Mutating a nanobody against staphylococcal O-succinylbenzoic acid-CoA ligase

The target was O-succinylbenzoic acid-CoA ligase from Staphylococcus, possibly a single domain of it: MVGENIYPYQIESIAKQYTTIEDALCIGIKDDVWGEVPCLYYVAQEEIQELDLKDYLEQHLAKYKVPKVYRRVQALPYTSTGKLQRNQFKS

The starting nanobody, numbered sequentially along its chain, was: QVQLVESGGGSVQAGGSLRLSCAASGRSISDYHMAWFRQAPGKERENVAVITKLSGRTYYAESVKGRFTISRDNAKNTVYLQMNSLKPEDTAVYYCAAVWYPLGDYDEPETYNYWGQGTQVTVSS

This is the structural model for those sequences.
Amino acid sequence: MVGENIYPYQIESIAKQYTTIEDALCIGIKDDVWGEVPCLYYVAQEEIQELDLKDYLEQHLAKYKVPKVYRRVQALPYTSTGKLQRNQFKS
Amino acid sequence: QVQLVESGGGSVQAGGSLRLSCAASGRSISDYHMAWFRQAPGKERENVAVITKLSGRTYYAESVKGRFTISRDNAKNTVYLQMNSLKPEDTAVYYCAAVWYPLGDYDEPETYNYWGQGTQVTVSS
């Protein structure tokens, strides 16, 4: 996976269909080998076992698209009116 | 599929209150992000309020913040909109909406896949 050519919307769409995920955002983060790798940030009431989430995503994504890094967060960067601010993570 | 039916609309004087209900059937609303939208004659449908499916986080249009409250009761499979301090500008048809997983912003009508038929709210001065 390199740069902004990862498929974040496809990854997010599939992640959001996981039963205990409320919302998800996929963006690239720095990696020593590849420059950037996909990281899945997700909102859920409890931590999801990484292996379980990877197995789920592999059922619907080509293996090279499956995120390498998984982070549970309390909230994604929405405005008070419900607009997602993706640039808050990359700016 | 989830079916949504709004109720509680009517006529009220400015400064008054109304409570709208959105009864769901077919599926549990616990699986859905829920929202209220409204549309006045000649205007585009606009978001009023949103409540997320798990954490219950809420979002509001600036024009209603502090006056309207969205809530959900999963046991009754119902979403509510409490409308206080009503103004003539709040006159509109109010719609309940639902989505299993959003592919866009919460305040955009295109984000939502399921819609009720609407209920009329009229606020007279």
């Amino acid at each position: 996976m390199v740069g902004e050519n990862i498929y974040p919307y496809q990854i997010e769409s599939i992640a959001k269909q996981y039963t205990t995920i409320e919302d998800a955002l996929c963006i690239g983060i720095k990696d020593d080998v590849w420059g950037e790798v996909p990281c899945l940030y997700y909102v859920a009431q409890e931590e999801i076992q990484e292996l379980d989430l990877k197995d789920y995503l592999e059922q619907h994504l080509a293996k090279y698209k499956v995120p390498k890094v998984y982070r549970r967060v309390q909230a994604l960067p929405y405005t008070s009116t419900g607009k997602l601010q993706r640039n808050q993570f990359k700016s | 599929q989830v079916q949504l039916v709004e109720s509680g609309g009517g006529s009220v004087q400015a400064g008054g209150s109304l409570r709208l209900s959105c009864a769901a059937s077919g599926r549990s609303i616990s699986d859905y992000h829920m929202a209220w939208f409204r549309q006045a004659p000649g205007k585009e449908r606009e978001n009023v309020a949103v409540i997320t499916k798990l954490s219950g986080r809420t979002y509001y249009a600036e024009s209603v913040k502090g006056r309207f409250t969205i809530s959900r009761d999963n046991a009754k499979n119902t979403v509510y909109l409490q409308m206080n301090s009503l103004k003539p500008e709040d006159t509109a048809v109010y719609y309940c909406a639902a989505v299993w997983y959003p592919l866009g912003d919460y305040d955009e009508p295109e984000t939502y896949n399921y819609w009720g038929q609407g209920t009329q709210v009229t606020v007279s001065s």

Every structure and every effect on binding described here was predicted by a model, not measured.

The first variant was Y59W, in the binder's CDR2, where the tyrosine lay against Y78, S80, T81 and G82 of a target loop. It ranked worse, and the starting design remained the incumbent. The tryptophan kept those contacts and added a hydrogen bond to the backbone of target T79, but the neighbouring binder Y60 lost its backbone hydrogen bond with target S80. The larger ring may have disturbed the close approach of the two main chains.

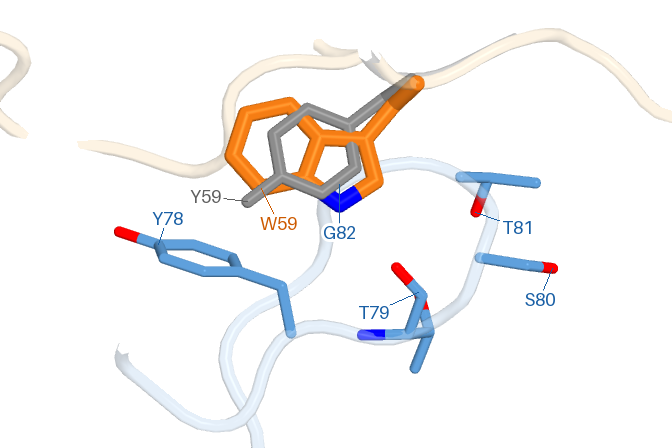
Y59W beside target residues Y78 through G82, with the old side chain in gray, the new one in orange and the target's residues in blue. Throughout, dashed lines are the polar contacts of just the one model drawn; the text follows the consensus of the predictions, so the two can differ.

Y106H changed a CDR3 tyrosine that hydrogen-bonded to target D23, rested against target Y78 and G82, and made a backbone-to-backbone hydrogen bond with G82. The predicted loss was large. The model could no longer place the binder with confidence, perhaps because the shorter histidine could not both fill the space by the loop and reach D23.

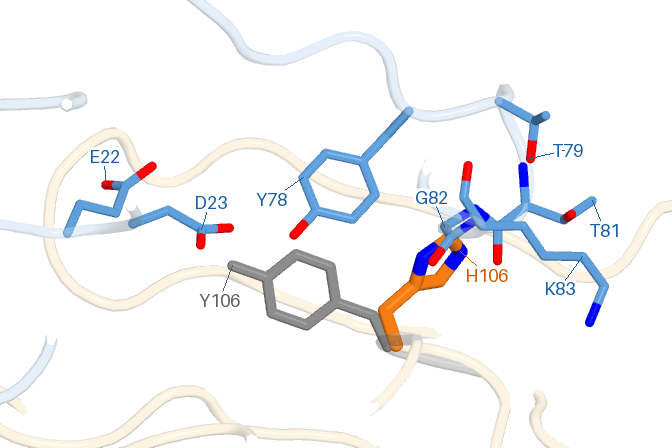
Y106H overlaid on the incumbent's pose, near target E22, D23, Y78 and G82.

L54Y replaced a CDR2 leucine that touched target E22 and hydrogen-bonded to it through the backbone. This variant was far inferior by the score. The binder adopted a different pose, with the tyrosine against the target's L51, K54, D55 and E58 and hydrogen-bonded to the latter pair. These contacts belonged to another site, and the move suggested that the original one accommodated the bulky ring poorly.

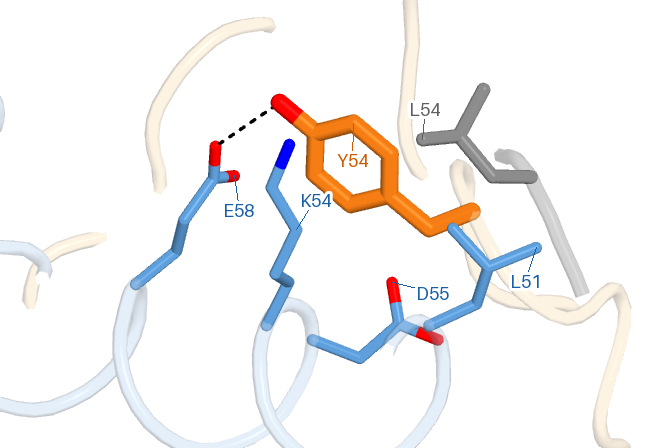
L54Y with target L51, K54, D55 and E58, the earlier binder overlaid on the variant's pose.

P102A removed a CDR3 proline whose backbone hydrogen-bonded to K16, in a target helix. The mutation was predicted to be helpful, and the variant became the incumbent. Alanine kept the bond, while in CDR2 binder K53 came against target E22 and binder L54 lost its backbone bond to that residue. These shifts did not clearly explain the gain, though relief from proline's rigid ring may have let CDR3 settle better.

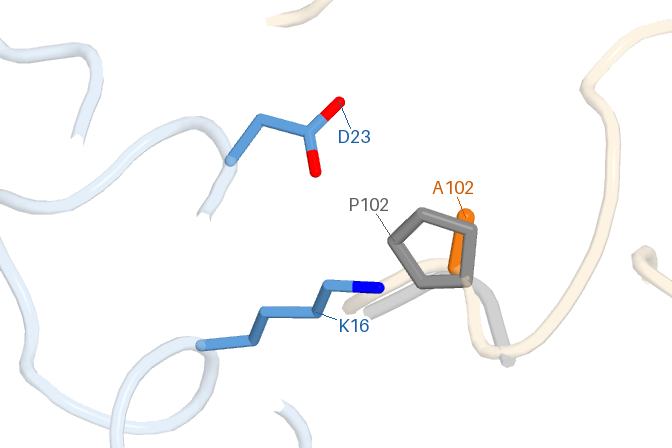
P102A with target K16 and D23.

L54F, S55R and Y106H were then combined. Binder L54 lay against target E22 and Q45, S55 hydrogen-bonded to E22 through both backbone and side chain, and Y106 bridged target D23 and the loop at G82. The variant ranked far worse. No reliable pose emerged, and since Y106H had done the same alone, little could be learned about the CDR2 mutations.

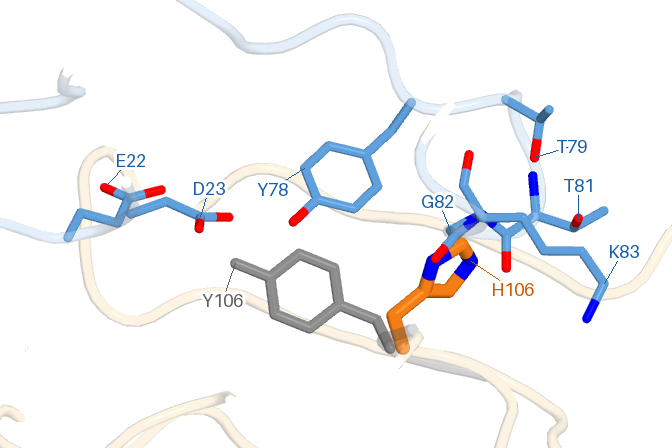
Y106H overlaid on the incumbent's pose, among target residues including D23, Y78 and G82.

The next variant paired S55T, at the serine bonded to target E22, with L103Q, at a CDR3 leucine that touched S13 on the target helix. It was superior by the score and took over as the incumbent, carrying both mutations forward with P102A. Threonine preserved the hydrogen bonds and added packing against E22, while glutamine hydrogen-bonded to S13. Binder L54 also gained backbone bonds to target E22 and Q45. Both changes made chemical sense, one keeping a hydroxyl beside a carboxylate and the other giving a serine a polar partner, but their contributions could not be separated.

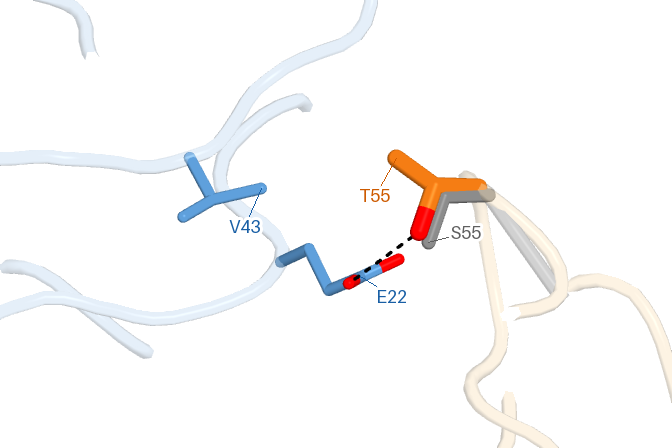
S55T with target E22 and V43.

Y101F and Y106M each removed a hydroxyl from CDR3. Binder Y101 lay on target K16 and Q17 and hydrogen-bonded to Q17, while Y106 made its bond to target D23. Together they were predicted to be very harmful. Phenylalanine still lay on the helix, and methionine retained the packing on Y78 and G82 and the backbone bond, but the side-chain bonds to Q17 and D23 were gone. Nonpolar contact apparently could not make up for them, although the cost of each was not isolated.

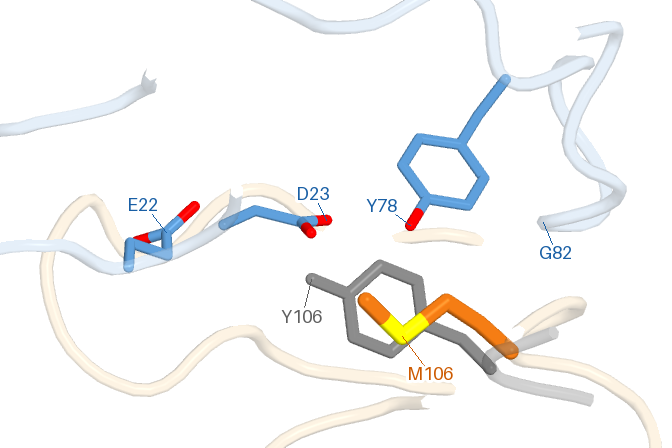
Y106M with target E22, D23, Y78 and G82.

Y106D put an acidic residue in place of the tyrosine spanning target D23, Y78 and G82. A large predicted loss followed. The binder's position became uncertain, plausibly because aspartate gave up the ring's packing and brought negative charge near target E22 and D23.

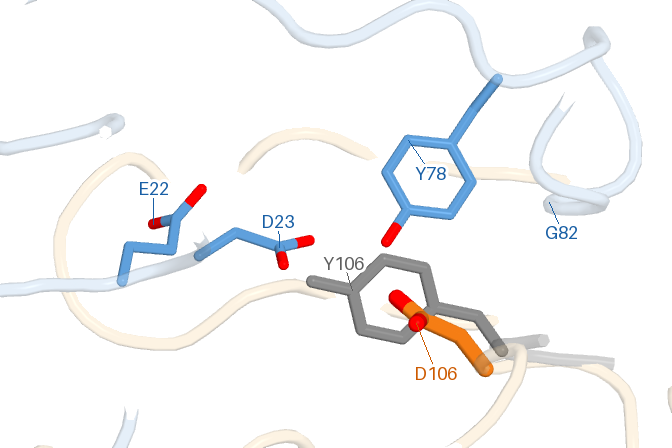
Y106D overlaid on the incumbent's pose, with target E22, D23, Y78 and G82.

H33F, T55Y and Y101D came together. Binder H33, in CDR1, touched target E22 and hydrogen-bonded to its backbone, T55 bonded to the same glutamate, and Y101 lay on target K16 and Q17. The combination ranked far below the incumbent. It gave no dependable pose from which to assign blame. Phenylalanine could not make the histidine's bond, tyrosine would hold its hydroxyl much farther out than threonine, and aspartate offered the helix little surface.

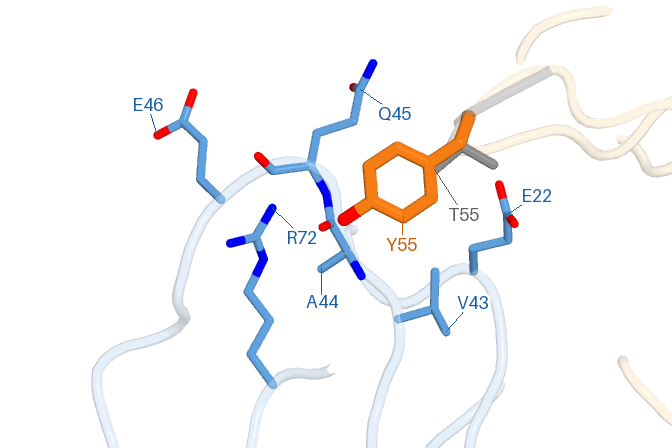
T55Y overlaid on the incumbent's pose, with target E22, V43 through E46, and R72.

T52V and D107S altered opposite sides of the site. Binder T52, in CDR2, touched and hydrogen-bonded to target E22, and D107, in CDR3, formed a salt bridge with target K83. By the score, the pair was much inferior. Valine kept the packing without the hydrogen bond, and serine only grazed target T81, G82 and K83. Binder E108 also lost its salt bridge to K83, Y101 its bond to target Q17, and Y106 its packing on G82. Removing partners of both charged target residues probably loosened the whole interface.

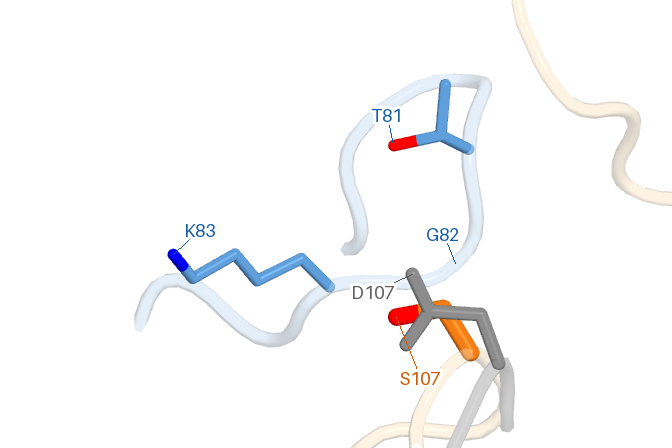
D107S with target T81, G82 and K83.

L54N, T55Y and Y59L all fell in CDR2. The leucine now touched target T20, E22 and Q45, the threonine bonded to E22, and the tyrosine covered the target loop from Y78 to G82. This set was predicted to do substantial harm. The model found no convincing placement; lost nonpolar contact at 54, crowding at 55 and the missing ring at 59 were all possible causes.

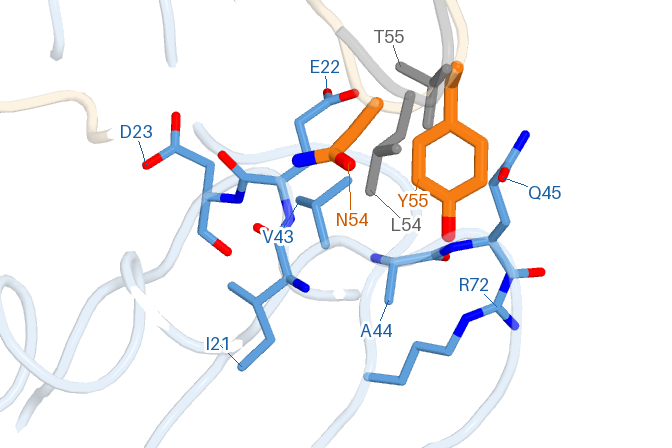
L54N and T55Y overlaid on the incumbent's pose, near target E22, V43 and Q45.

L54R was tried with E108Y, changing the leucine that sat among target T20, E22 and Q45 and a CDR3 glutamate salt-bridged to target K83. The result was a heavy predicted loss. Arginine touched Q45 and bonded to the backbone of target T19, without pairing with E22 or keeping the leucine's backbone bonds. The tyrosine made no consistent contact, and binder T52 lost its packing on E22. Either the looser hold of CDR2 or the missing salt bridge could have been responsible.

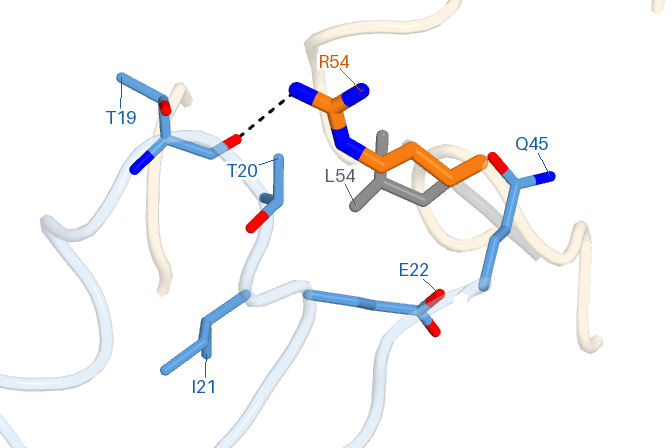
L54R with target T19 through E22 and Q45.

K53L and Y59H replaced a CDR2 lysine that only brushed target K16, I21 and E22, and the tyrosine on the target's Y78 to G82 loop. The variant ranked much worse. With no trustworthy pose, the cause stayed open. The smaller, more polar histidine may have covered the loop poorly, or the lysine's charge may have mattered near E22 despite its light contact.

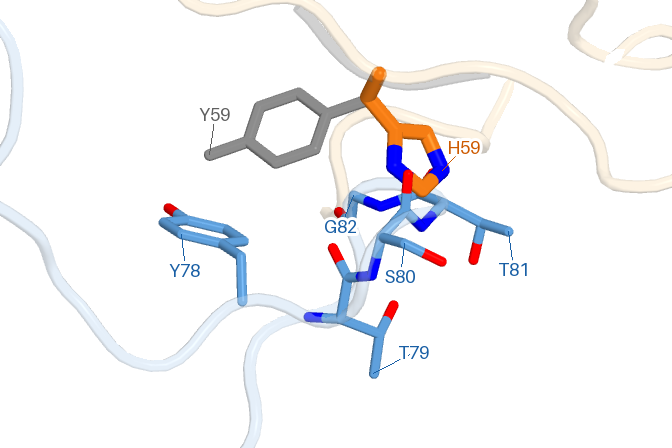
Y59H overlaid on the incumbent's pose, with target Y78 through G82.

L54D and Y106R introduced charges at the leucine beside target E22 and the tyrosine bonded to target D23. The score placed this variant far behind the incumbent. Its binding mode was unresolved. Aspartate could have been repelled by E22, and arginine, although complementary to D23 in charge, may have been a poor substitute for a flat ring against the loop.

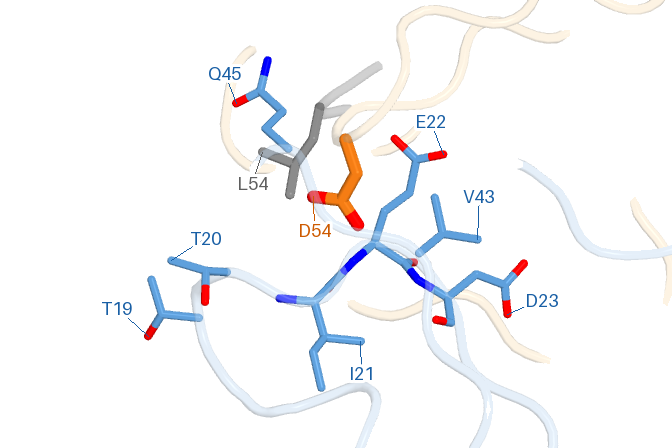
L54D overlaid on the incumbent's pose, near target T20, E22, D23 and Q45.

Y106S and D107G shortened adjacent CDR3 residues, the tyrosine contacting target D23, Y78 and G82 and the aspartate paired with target K83. They too were predicted to be severely harmful. The model did not settle on a pose, as might be expected after removing a ring and a salt bridge and making the loop more flexible.

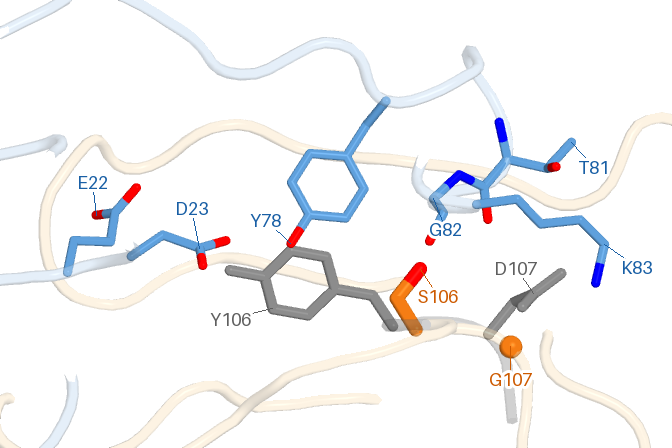
Y106S and D107G overlaid on the incumbent's pose, near target D23, Y78, G82 and K83.

Y106S was also tried alone, changing the same tyrosine while leaving binder D107 in place. It ranked far worse than the incumbent. The pose was again uncertain, so this mutation was sufficient for a large loss without D107G. A hydroxyl was apparently of little use without the ring to carry it to target D23.

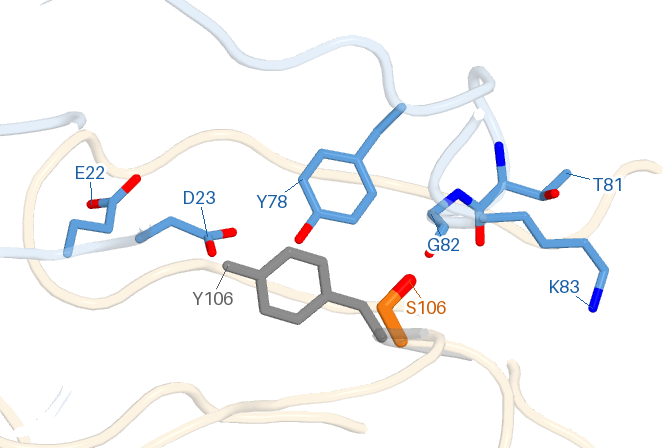
Y106S overlaid on the incumbent's pose, with target residues including D23, Y78 and G82.

Y59F, W100R and Y101H formed the next variant. Binder Y59 lay on the target's Y78 to G82 loop, W100 in CDR3 touched target Q17, and Y101 lay on K16 and Q17 with a hydrogen bond to Q17. This was a predicted gain, and the variant became the incumbent. Phenylalanine kept the loop contacts, suggesting that the hydroxyl was dispensable there. Histidine stayed on the helix and bonded to the backbone of K16 instead, while arginine had no persistent target contact. Binder R57 moved its hydrogen bond from the backbone of target Q74 to that of L76 and came against Y78, and binder H33 lost its bond to E22. No single mutation could be credited.

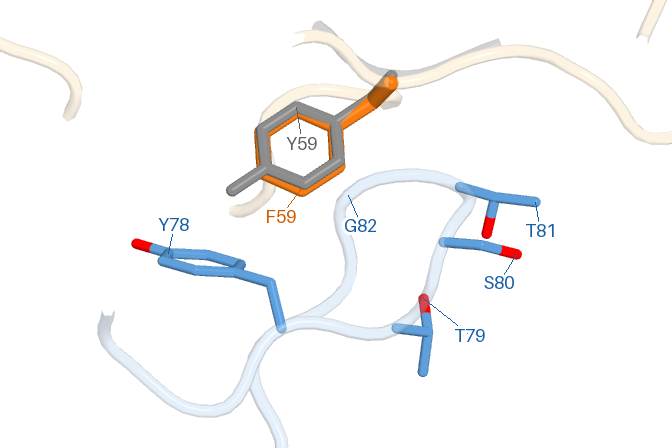
Y59F with target Y78 through G82.

That variant was the best overall. It carried S55T, Y59F, W100R, Y101H, P102A and L103Q, had a confidently predicted interface, and ranked far better than the start.

Its sequence was: QVQLVESGGGSVQAGGSLRLSCAASGRSISDYHMAWFRQAPGKERENVAVITKLTGRTFYAESVKGRFTISRDNAKNTVYLQMNSLKPEDTAVYYCAAVRHAQGDYDEPETYNYWGQGTQVTVSS

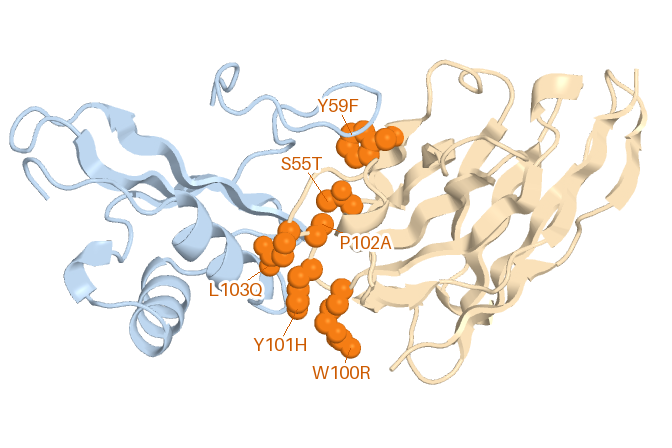
The final complex, with the target in pale blue, the binder in pale orange and the side chains that differ from the start as orange spheres.

Taken together, the predictions favored tyrosine at binder position 106 most clearly, with its ring on target Y78 and G82 and its hydroxyl at D23. Histidine, aspartate and serine each caused a large predicted loss alone, and methionine and arginine did so in combinations. Around target E22, they favored small hydroxyl side chains at binder 52 and 55, with H33 alongside and leucine at 54. Every variant that put an aromatic, polar or charged residue at 54, or a bulky one at 55, ranked far worse, though only L54Y was tested alone.

On the target's Y78 to G82 loop, the predictions favored phenylalanine or tyrosine at binder 59, with the backbone of Y60 bonded to target S80. Tryptophan ranked worse, and leucine and histidine appeared only in poorly ranked combinations. Acidic residues at binder 107 and 108 suited target K83, although neither was changed alone. The target helix bearing S13, K16 and Q17 seemed the most accommodating part, accepting a hydrogen-bonding ring at binder 101, alanine at 102 and glutamine at 103. The changes to avoid, on these predictions, were replacing Y106, crowding CDR2, and stripping the polar partners from target E22, D23 and K83.